The target is HdeB, an acid stress chaperone from Nitrobacteraceae; proteins of this family help protect other proteins in the bacterial periplasm when conditions turn acidic. The binder is an antibody Fv, made of a heavy chain variable domain (HC) and a light chain variable domain (LC). All structures and binding outcomes described here come from computation, not from experiment.

Target sequence, HdeB: MRMSKLIAAMLAASLLAWSQAAAEDKMVVDMSKMTCGELTKLGFQDFAGVTMWLSGYYNASVRNTTIDLYQFAQAAKTVKDFCATSPRATVMSAAERALGIKMPRARS

Starting design, HC then LC: VH: QVQLQESGPGLVKPSETLSLTCTVSGGSISSRSDLWTWIRQSPGKGLEWIGHIDDDGDTNYNPSLKSRLTISIDTSKTQFSLKLSSVTAADTAIYYCVRDKYPIGFDIWGQGTMVTVSS VL: DIQMTQSPSSLSASVGDRVTITCQASQDFKIKVNWYQQKPGKAPKLLIYDTSKLHTGVPSRFSGSGSGTDFTFTISSLQPEDIATYFCQHSGDDLSAFGGGTKVEIK

The predicted pose of the binder on its target:
């Protein structure tokens, strides 16, 4: 095999790797569509991140800037328990039903 | 103390529409933890879940009834309703309106109303 | 489509007896089971929720247990006022299904 073909193959592999990285530089999630089935598959850190985001989203809508961390932990557990038995529900509807709160709605 | 009361005709002719209203008193109908539910009971089928509605008007229906079924809510009147079209003798039952409160379940029931489908 | 198979369909026991009713789900949807009491001419009344928790005001002689597909309701010492039909129920995946009921009578 000639040296020029080997160099061309290595350059093509490099361009493929660079193209793959560019295709992965963005991950967008619509939280209004996240399901309970998806939530219950998350590791602890991702679960905590999602539930804290939901807490912030709700509390901003009622202009609340304080948080009781024990009540937050219990609310997160309550949503997790609801989600274990309702995998097709959205996480936002789960929070509404399980906690008795109204999440801000995206209007369409 | 929350109370539920069914109202509507006790006799419906075959092929017509069964229409019932549940009036909620002694509490709010706008809690997000609650699903306002219809359940019926007959000797042949026992207790059968019909469907429910939340305070935003979102519904879930028993698949066996879905094509004939409409549940609606009027939060200003603290009422929710049931319409079941094209009824037959198989729809003869006692109809209950029920509160489904998370995480408890069906914790408050109306007294029930007998609906007979007969010529 | 979830089915709850409840057994027995009826039983007769003496005052003071231990009564056991079982309910089996057609699939393990990681469900919880509620238990209801219905006296003739009355609406059902919730006794047990979340498989094993007593609803407010329910006497401690009533209990529930189980997991997976197999659930049990127990009256530890049957009283005359416990004559009723008992139902199990589940509510997974936005659907609810009831067992066929167990009629409990006093000998």
């Amino acid at each position: 095999m000639r040296m020029s073909k080997l160099i061309a193959a290595m350059l093509a592999a490099s361009l493929l790797a660079w193209s793959q990285a560019a295709a992965e530089d963005k991950m967008v999630v619509d939280m209004s569509k996240m399901t309970c089935g998806e939530l219950t598959k998350l590791g602890f850190q991702d679960f905590a991140g999602v539930t804290m985001w939901l807490s912030g989203y709700y509390n901003a809508s009622v202009r609340n800037t304080t948080i009781d961390l024990y009540q937050f932990a219990q609310a997160a557990k309550t949503v997790k328990d609801f989600c274990a038995t309702s995998p097709r529900a959205t996480v936002m509807s789960a929070a509404e039903r399980a906690l008795g709160i109204k999440m801000p709605r995206a209007r369409s | 103390q929350v109370q539920l009361q069914e109202s509507g005709p006790g006799l419906v002719k075959p092929s017509e529409t069964l229409s019932l209203t549940c009036t909620v008193s002694g509490g709010s109908i706008s809690s997000r933890s609650d699903l306002w539910t219809w359940i019926r009971q007959s000797p042949g089928k026992g207790l059968e879940w019909i469907g429910h509605i939340d305070d935003d008007g979102d519904t879930n229906y028993n698949p066996s009834l879905k094509s004939r079924l409409t549940i609606s809510i009027d939060t200003s009147k603290t009422q929710f309703s049931l319409k079941l079209s094209s009824v037959t003798a198989a729809d003869t039952a006692i109809y209950y309106c029920v509160r489904d409160k998370y995480p408890i379940g069906f914790d408050i029931w109306g007294q029930g109303t007998m609906v007979t489908v007969s010529s | 489509d979830i089915q709850m198979t409840q057994s027995p369909s009826s039983l007769s026991a003496s005052v003071g007896d231990r009564v056991t009713i079982t309910c089996q789900a057609s699939q393990d949807f990681k469900i919880k089971v509620n238990w209801y009491q219905q006296k003739p001419g009355k609406a059902p009344k919730l006794l047990i929720y979340d498989t094993s928790k007593l609803h407010t005001g329910v006497p401690s002689r009533f209990s529930g247990s189980g997991s997976g597909t197999d659930f049990t309701f127990t009256i530890s010492s049957l009283q005359p006022e416990d004559i009723a039909t008992y139902f199990c129920q589940h509510s997974g995946d936005d659907l609810s299904a009831f067992g066929g009921g167990t009629k409990v009578e006093i000998k």

Residues are numbered sequentially along each chain as shown, not by an antibody numbering scheme.

The starting design sits on two neighboring parts of the target. One is a helix end and the loop after it, running from E96 to R105 and rich in positive charge: R97, K102 and R105, with E96 as the lone acid among them. The other is the helix stretch from T78 to T85 with the loop that follows, S86 to A89.

The main modelled contacts come from HC. In CDR-H1, R32 forms a salt bridge with the target's E96 and lies against G100, I101 and K102, though it also sits near R105, a like charge. S33 bonds to R97 through its own backbone, and its side chain hydrogen-bonds to the backbone of R97 and G100. L35 rests on R97. In CDR-H2, D56 pairs with K102 and R105 but has E96, another acid, close by. In CDR-H3, D100 forms a salt bridge with R97, while Y102 covers F82, R97 and A98 and hydrogen-bonds to the backbone of F82.

## Trial 1: HC S33→K

The swap puts a lysine at S33 in CDR-H1. The mutant scores above the starting design and becomes the current lead. Serine's side-chain hydrogen bonds to the backbone of R97 and G100 are gone, but the bond from residue 33's own backbone to R97 remains. K33 now lies along the target's L99 and G100. A likely reason for the gain is size: the longer side chain covers surface that serine cannot reach.

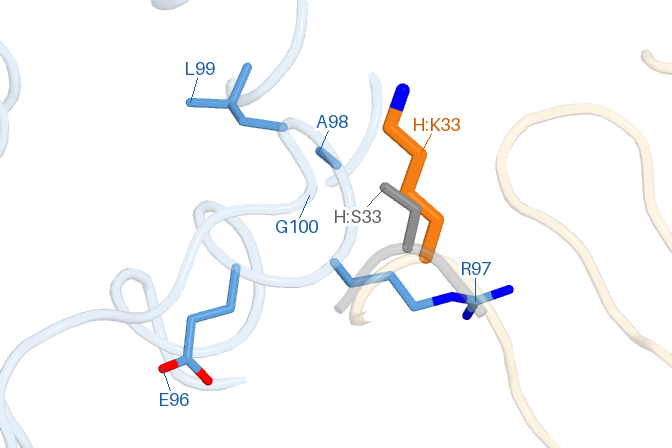
HC S33→K, with the old side chain in gray, the new one in orange and target residues E96, R97, A98, L99 and G100 in blue. Here and below, any dashes link polar atoms that lie close in one sampled model; a bond that most other predictions lack is treated as absent in the text.

## Trial 2: HC R32→L with HC L35→I

Two CDR-H1 swaps are made together, R32→L and L35→I. The pair is strongly disfavored by the calculation, and the current lead stays. In that lead, R32 holds a salt bridge with the target's E96 and rests on G100, while L35 lies on R97. The mutant has no reliably placed interface, so its new contacts cannot be read. Leucine has no charge to offer E96, which may matter here, but the two swaps cannot be separated.

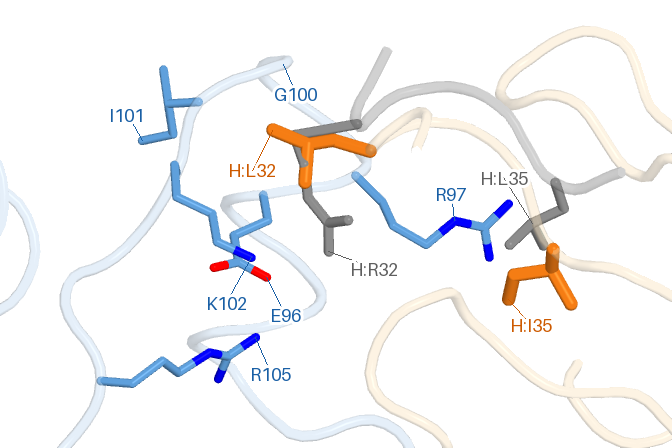
HC R32→L and L35→I, drawn with target residues E96, R97, G100, I101, K102 and R105.

## Trial 3: HC D56→I with HC Y102→H

This mutant changes D56→I in CDR-H2 and Y102→H in CDR-H3. It scores far below the current lead, which is kept. D56 forms salt bridges with the target's K102 and R105, and Y102 covers F82, R97 and A98. No trustworthy placement emerges for the mutant. Isoleucine cannot pair with positive charges, and histidine is a smaller, more polar ring than tyrosine; either change could contribute, and the trial does not say how much.

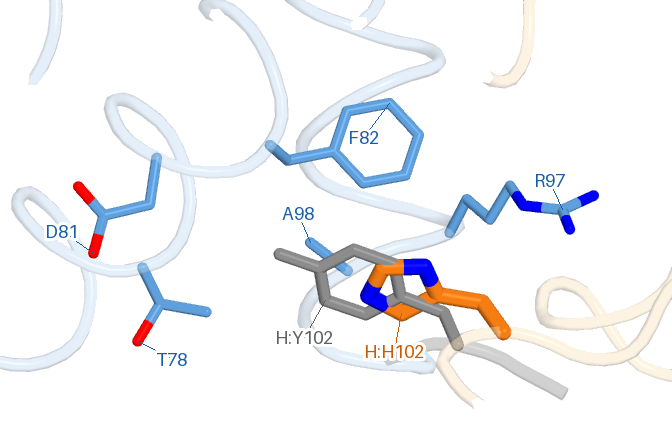
HC Y102→H, drawn with target residues T78, D81, F82, R97 and A98.

## Trial 4: HC K33→S with HC Y102→F

Here K33 returns to serine while Y102 becomes phenylalanine. The predicted effect is negative and large, so the current lead is unchanged. Once again the model gives no dependable contacts for the mutant.

This pair can be partly untangled. Because K33→S restores the starting residue, the mutant differs from the starting design only by Y102→F. The starting design trails the lead by a plain margin, not a large one, which suggests that the phenylalanine does harm of its own. Phenylalanine keeps the ring and loses only the hydroxyl, the group that bonds to the backbone of the target's F82 in the starting design.

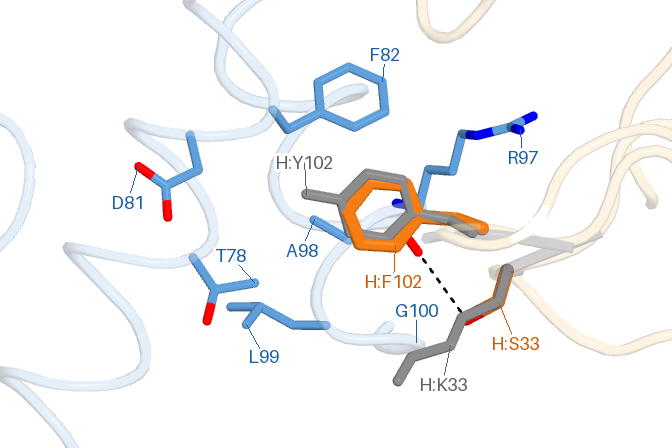
HC Y102→F and K33→S, drawn with target residues T78, D81, F82, R97, A98, L99 and G100.

## Trial 5: HC D100→N with LC L95→E

One swap falls on each chain: D100→N in CDR-H3 and L95→E in CDR-L3. The mutant scores level with the current lead and is not carried forward. At position 100, the salt bridge to the target's R97 gives way to a side-chain hydrogen bond, and the backbone bond to R97 stays. On LC, leucine only grazes R88, whereas E95 forms a salt bridge with it; the neighboring D94 also settles against S86. One charge pair lost and another gained may roughly cancel, though the pair leaves this unproven.

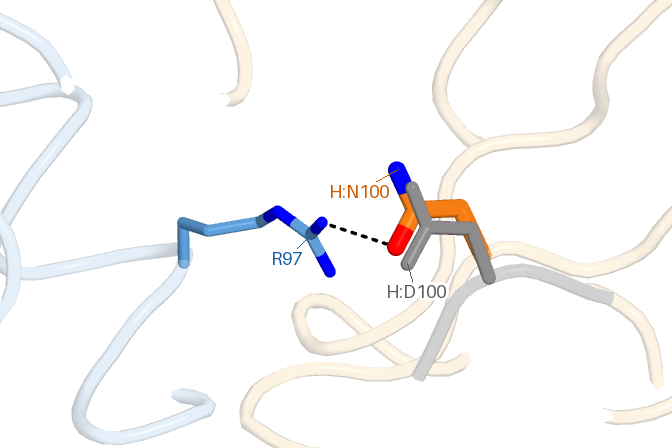
HC D100→N, drawn with target residue R97.

## Trial 6: HC R32→L with HC D100→G

R32→L returns, this time beside D100→G. The calculation disfavors the mutant by a wide margin, and the current lead holds. Both original side chains make salt bridges, R32 with the target's E96 and D100 with R97. Neither replacement carries a charge, so both pairs must be lost, a plausible reason for the drop. The mutant's own pose is too uncertain to show what replaces them, or which swap costs more.

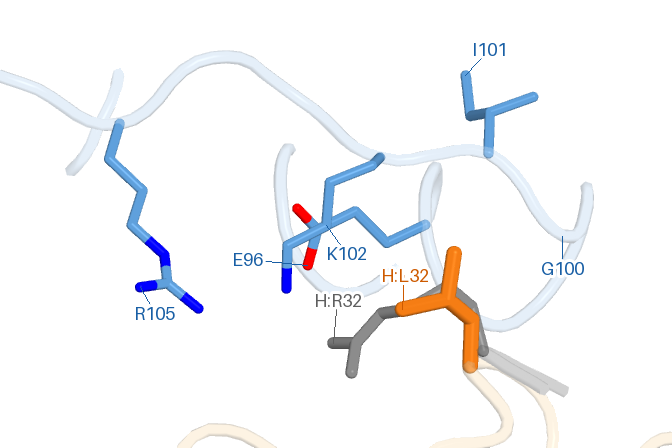
HC R32→L, drawn with target residues E96, G100, I101, K102 and R105.

## Trial 7: LC G92→Y with LC S96→T

Both swaps lie in CDR-L3: G92→Y and S96→T. The mutant scores far above the current lead and replaces it. G92 has only slight contact with the target's T85 and S86, while Y92 lies against T85 and P87. Next to it, D93 exchanges a backbone bond to S86 for a backbone-to-backbone bond with T85, and now rests on P87 and R88. Residue 96 has no steady target contact before or after. The contacts therefore point toward the tyrosine, whose broad ring suits a surface containing proline, but this trial alone does not isolate it.

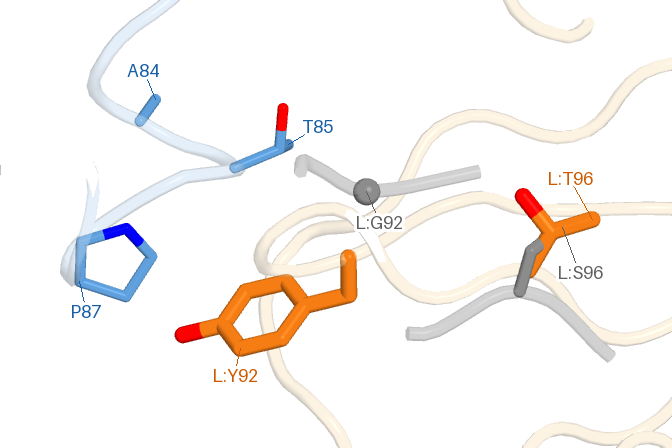
LC G92→Y and S96→T, drawn with target residues A84, T85 and P87.

## Trial 8: HC D55→E with HC Y102→G

The swaps are D55→E in CDR-H2 and Y102→G in CDR-H3. The predicted effect is strongly negative, and the current lead remains. D55 forms a salt bridge with the target's K102; glutamate keeps that charge on a longer side chain. Glycine, by contrast, removes everything Y102 lays over F82, R97 and A98. That makes the loss of the tyrosine the more drastic change chemically, but without a dependable pose the blame cannot be divided.

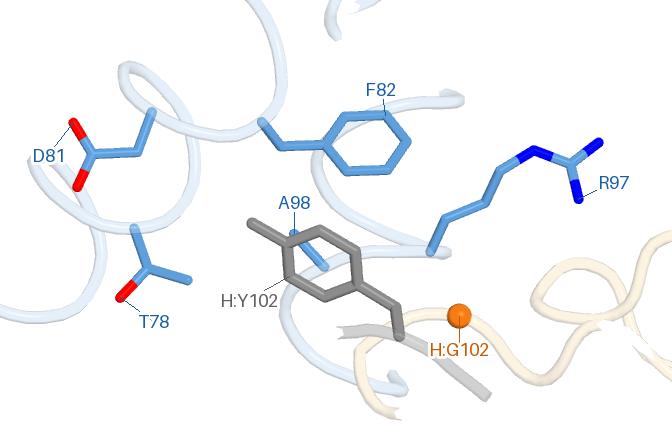
HC Y102→G, drawn with target residues T78, D81, F82, R97 and A98.

## Trial 9: HC D56→I with LC D94→N

D56→I is tried again, now with D94→N in CDR-L3. This mutant falls far below the current lead, which stays in place. D56 forms a salt bridge with the target's R105 and sits near E96; D94 has only slight contact with S86 and A89. The mutant's contacts are not resolved. Both swaps remove a negative charge from a binder facing several positive target residues, which may explain the loss, and D56 is the one with a clear partner to lose.

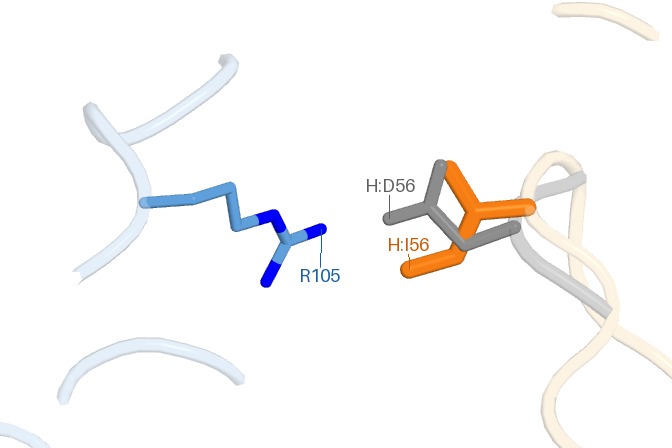
HC D56→I, with the mutant laid onto the earlier design's pose and target residue R105 drawn.

## Trial 10: HC R32→Y

A single swap, R32→Y, tests this position alone. It is heavily disfavored by the calculation, so the current lead is kept. R32 bridges to the target's E96 and rests on E96, G100 and K102. Y32 keeps only the contact with G100, and the neighboring K33 loses its hold on L99. Tyrosine is large but uncharged, so the missing partner for E96 is the likeliest reason. Relief from the like charge at R105 evidently does not make up for it in the prediction.

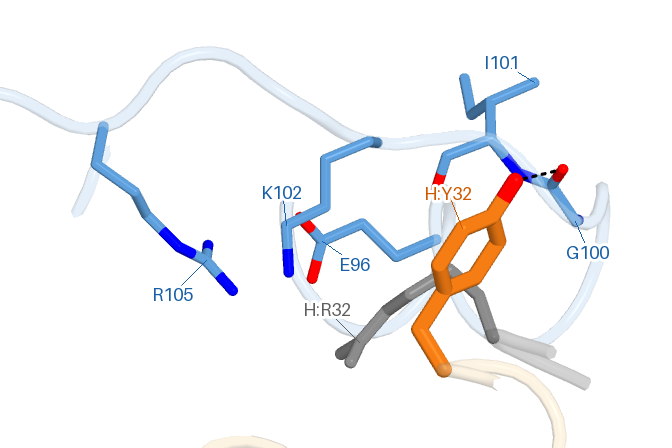
HC R32→Y, drawn with target residues E96, G100, I101, K102 and R105.

## Trial 11: HC Y102→R with LC D94→S

Y102→R in CDR-H3 is paired with D94→S in CDR-L3. The mutant scores far below the current lead, and nothing is carried forward. Y102 lies over the target's F82, R97 and A98, while D94 has only a slight contact with S86 and A89. The new side chains cannot be placed with any certainty. Arginine would bring a positive charge to a spot beside R97, a probable source of repulsion, though the serine's share remains unknown.

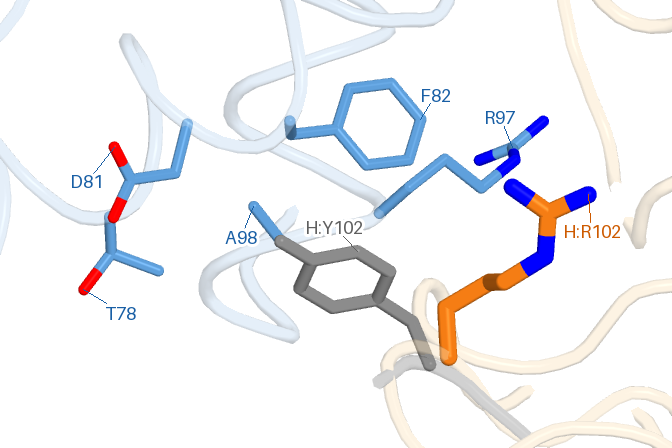
HC Y102→R, drawn with target residues T78, D81, F82, R97 and A98.

## Trial 12: HC S31→E with LC F29→K

This mutant carries S31→E in CDR-H1 and F29→K in CDR-L1. Its predicted effect is positive, and it becomes the current lead. The contacts do not explain why. Residue 31 has no steady target contact with either side chain, and residue 29 only skims the target's A84 before and after. The one recorded shift, HC R32 coming near K102, brings like charges together and would not be expected to help. Neither swap can claim the gain.

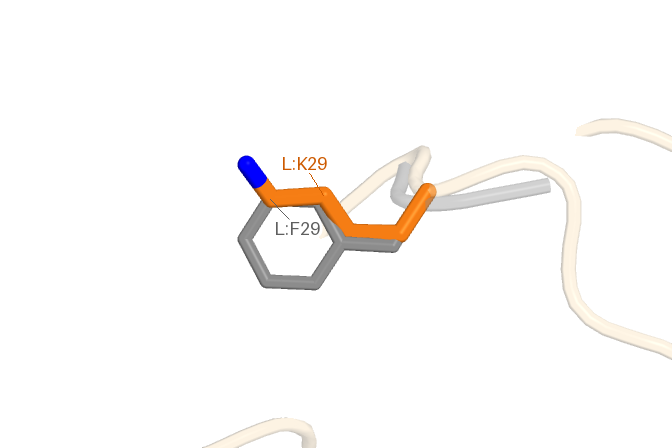
LC F29→K, with no target residue close enough to be drawn.

## Trial 13: HC K101→R with LC K30→S

The swaps are K101→R in CDR-H3 and K30→S in CDR-L1. The mutant scores about even with the current lead, which stays. Both positions have only marginal contacts, K101 with the target's R97 and K30 with T85, and these persist. The larger change is in CDR-H1: R32 gives up its salt bridge with E96, and K33 takes it over. The backbone of HC S30 also gains a bond to K102. E96 thus keeps a positive partner, which may be why the score hardly moves.

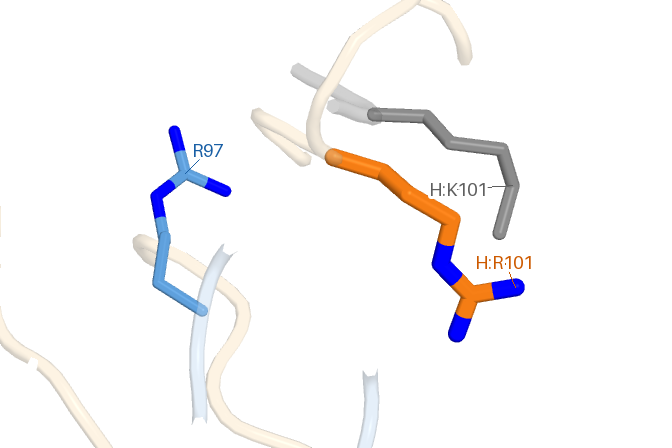
HC K101→R, drawn with target residue R97.

## Trial 14: LC K30→S

K30→S is now made alone. The calculation shows no real difference from the current lead, and the swap is not adopted. Lysine and serine both make only a slight contact with the target's T85. With so little resting on this side chain, losing its length and charge appears to cost nothing noticeable.

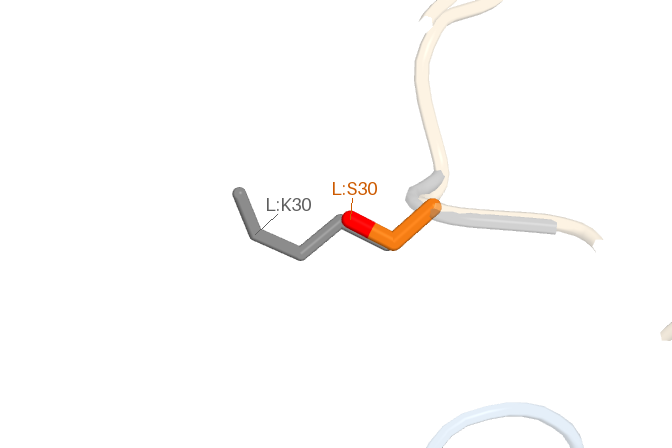
LC K30→S, with no target residue close enough to be drawn.

## Trial 15: LC Y92→D

Y92→D changes a single CDR-L3 residue. The mutant drops far below the current lead, which is retained. Y92 rests on the target's T85 and P87; D92 only brushes them. Aspartate is small and charged where tyrosine offers a broad aromatic face, so lost coverage is the likely reason. Since nothing else changes, the result ties a large predicted benefit to the tyrosine itself.

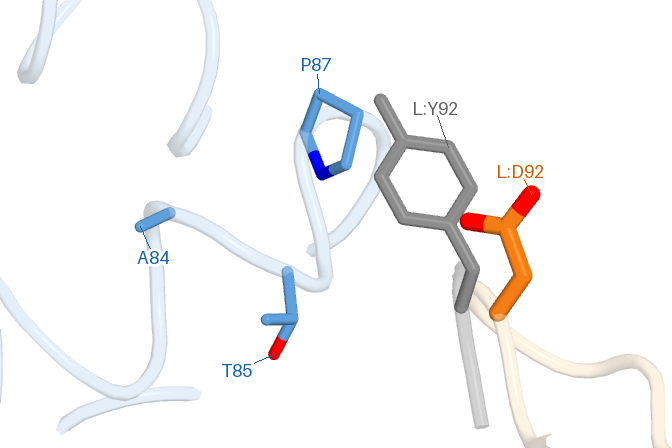
LC Y92→D, drawn with target residues A84, T85 and P87.

## Trial 16: LC L95→N

L95→N replaces a greasy side chain in CDR-L3 with a polar one. The mutant and the current lead score about the same, so the lead stands. Neither leucine nor asparagine makes a steady contact with the target, which fits the flat result.

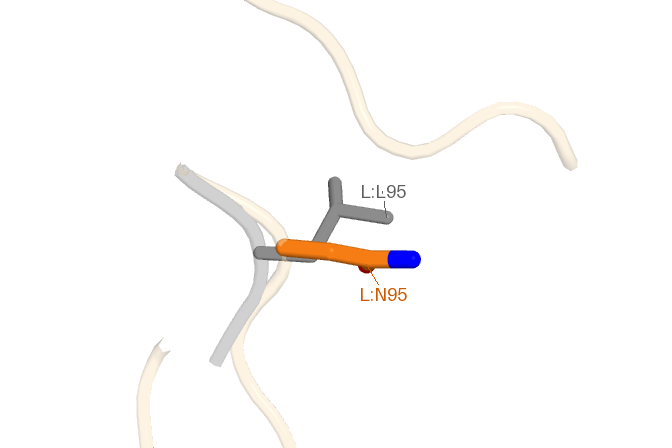
LC L95→N, with no target residue close enough to be drawn.

## Trial 17: HC K101→R with LC L95→N

Two swaps seen before are combined, K101→R and L95→N. The score again stays close to the current lead's, and the mutant is not taken up. R101 keeps the same marginal contact with the target's R97, and N95 just reaches R88. As in the earlier mutant with R101, K33 replaces R32 as the salt-bridge partner of E96, and the HC S30 backbone bonds to K102. Exchanging one basic partner for another would be expected to change little.

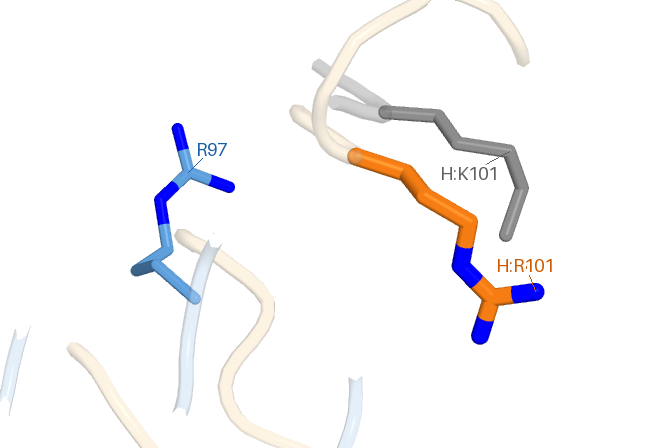
HC K101→R, drawn with target residue R97.

## The final design

The overall best is the mutant from trial 12. It carries S31→E and S33→K on HC, and F29→K, G92→Y and S96→T on LC, and it scores far above the starting design.

Final design, HC then LC: VH: QVQLQESGPGLVKPSETLSLTCTVSGGSISERKDLWTWIRQSPGKGLEWIGHIDDDGDTNYNPSLKSRLTISIDTSKTQFSLKLSSVTAADTAIYYCVRDKYPIGFDIWGQGTMVTVSS VL: DIQMTQSPSSLSASVGDRVTITCQASQDKKIKVNWYQQKPGKAPKLLIYDTSKLHTGVPSRFSGSGSGTDFTFTISSLQPEDIATYFCQHSYDDLTAFGGGTKVEIK

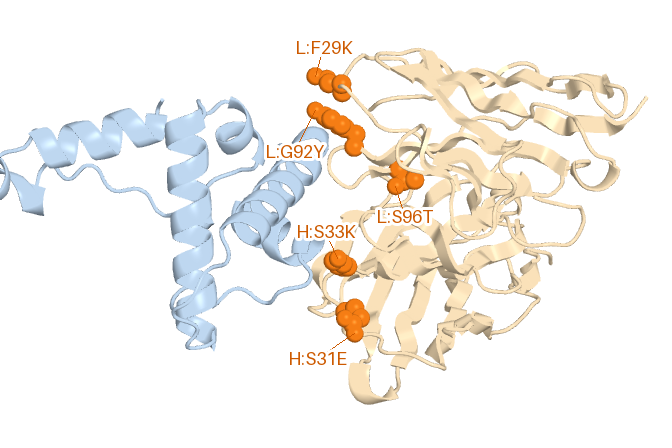
The whole final complex, with the target in pale blue, the binder in pale orange and the side chains that differ from the start as orange spheres.

## What this target wants from a binder

The predictions favor a binder that matches the target's charges on HC and adds an aromatic contact from LC.

At HC position 32, they favor a basic side chain facing the target's E96. Tyrosine alone is far worse, and leucine fails in both pairs that include it. At position 33, lysine is preferred to serine; it covers L99 and G100 and can also serve as E96's partner.

D56 faces K102 and R105, where an acid makes sense; isoleucine does badly twice, each time in company. D100 faces R97. Asparagine holds level there beside a second swap, while glycine appears only in a pair that fails.

Y102 looks the least replaceable. Histidine, phenylalanine, glycine and arginine all come with large losses, always alongside another swap, but the phenylalanine comparison with the starting design points to the hydroxyl as well as the ring.

On LC, Y92 supplies the broad aromatic surface for T85 and P87, and aspartate is a poor substitute. By contrast, LC K30 and L95 tolerate the changes tried alone, and HC K101→R is neutral in both of its pairs. The help from S31→E and F29→K remains unexplained and unassigned.

What to avoid, then, is removing charge opposite E96 or the basic cluster, trimming or recharging Y102, and giving up the aromatic ring at LC 92.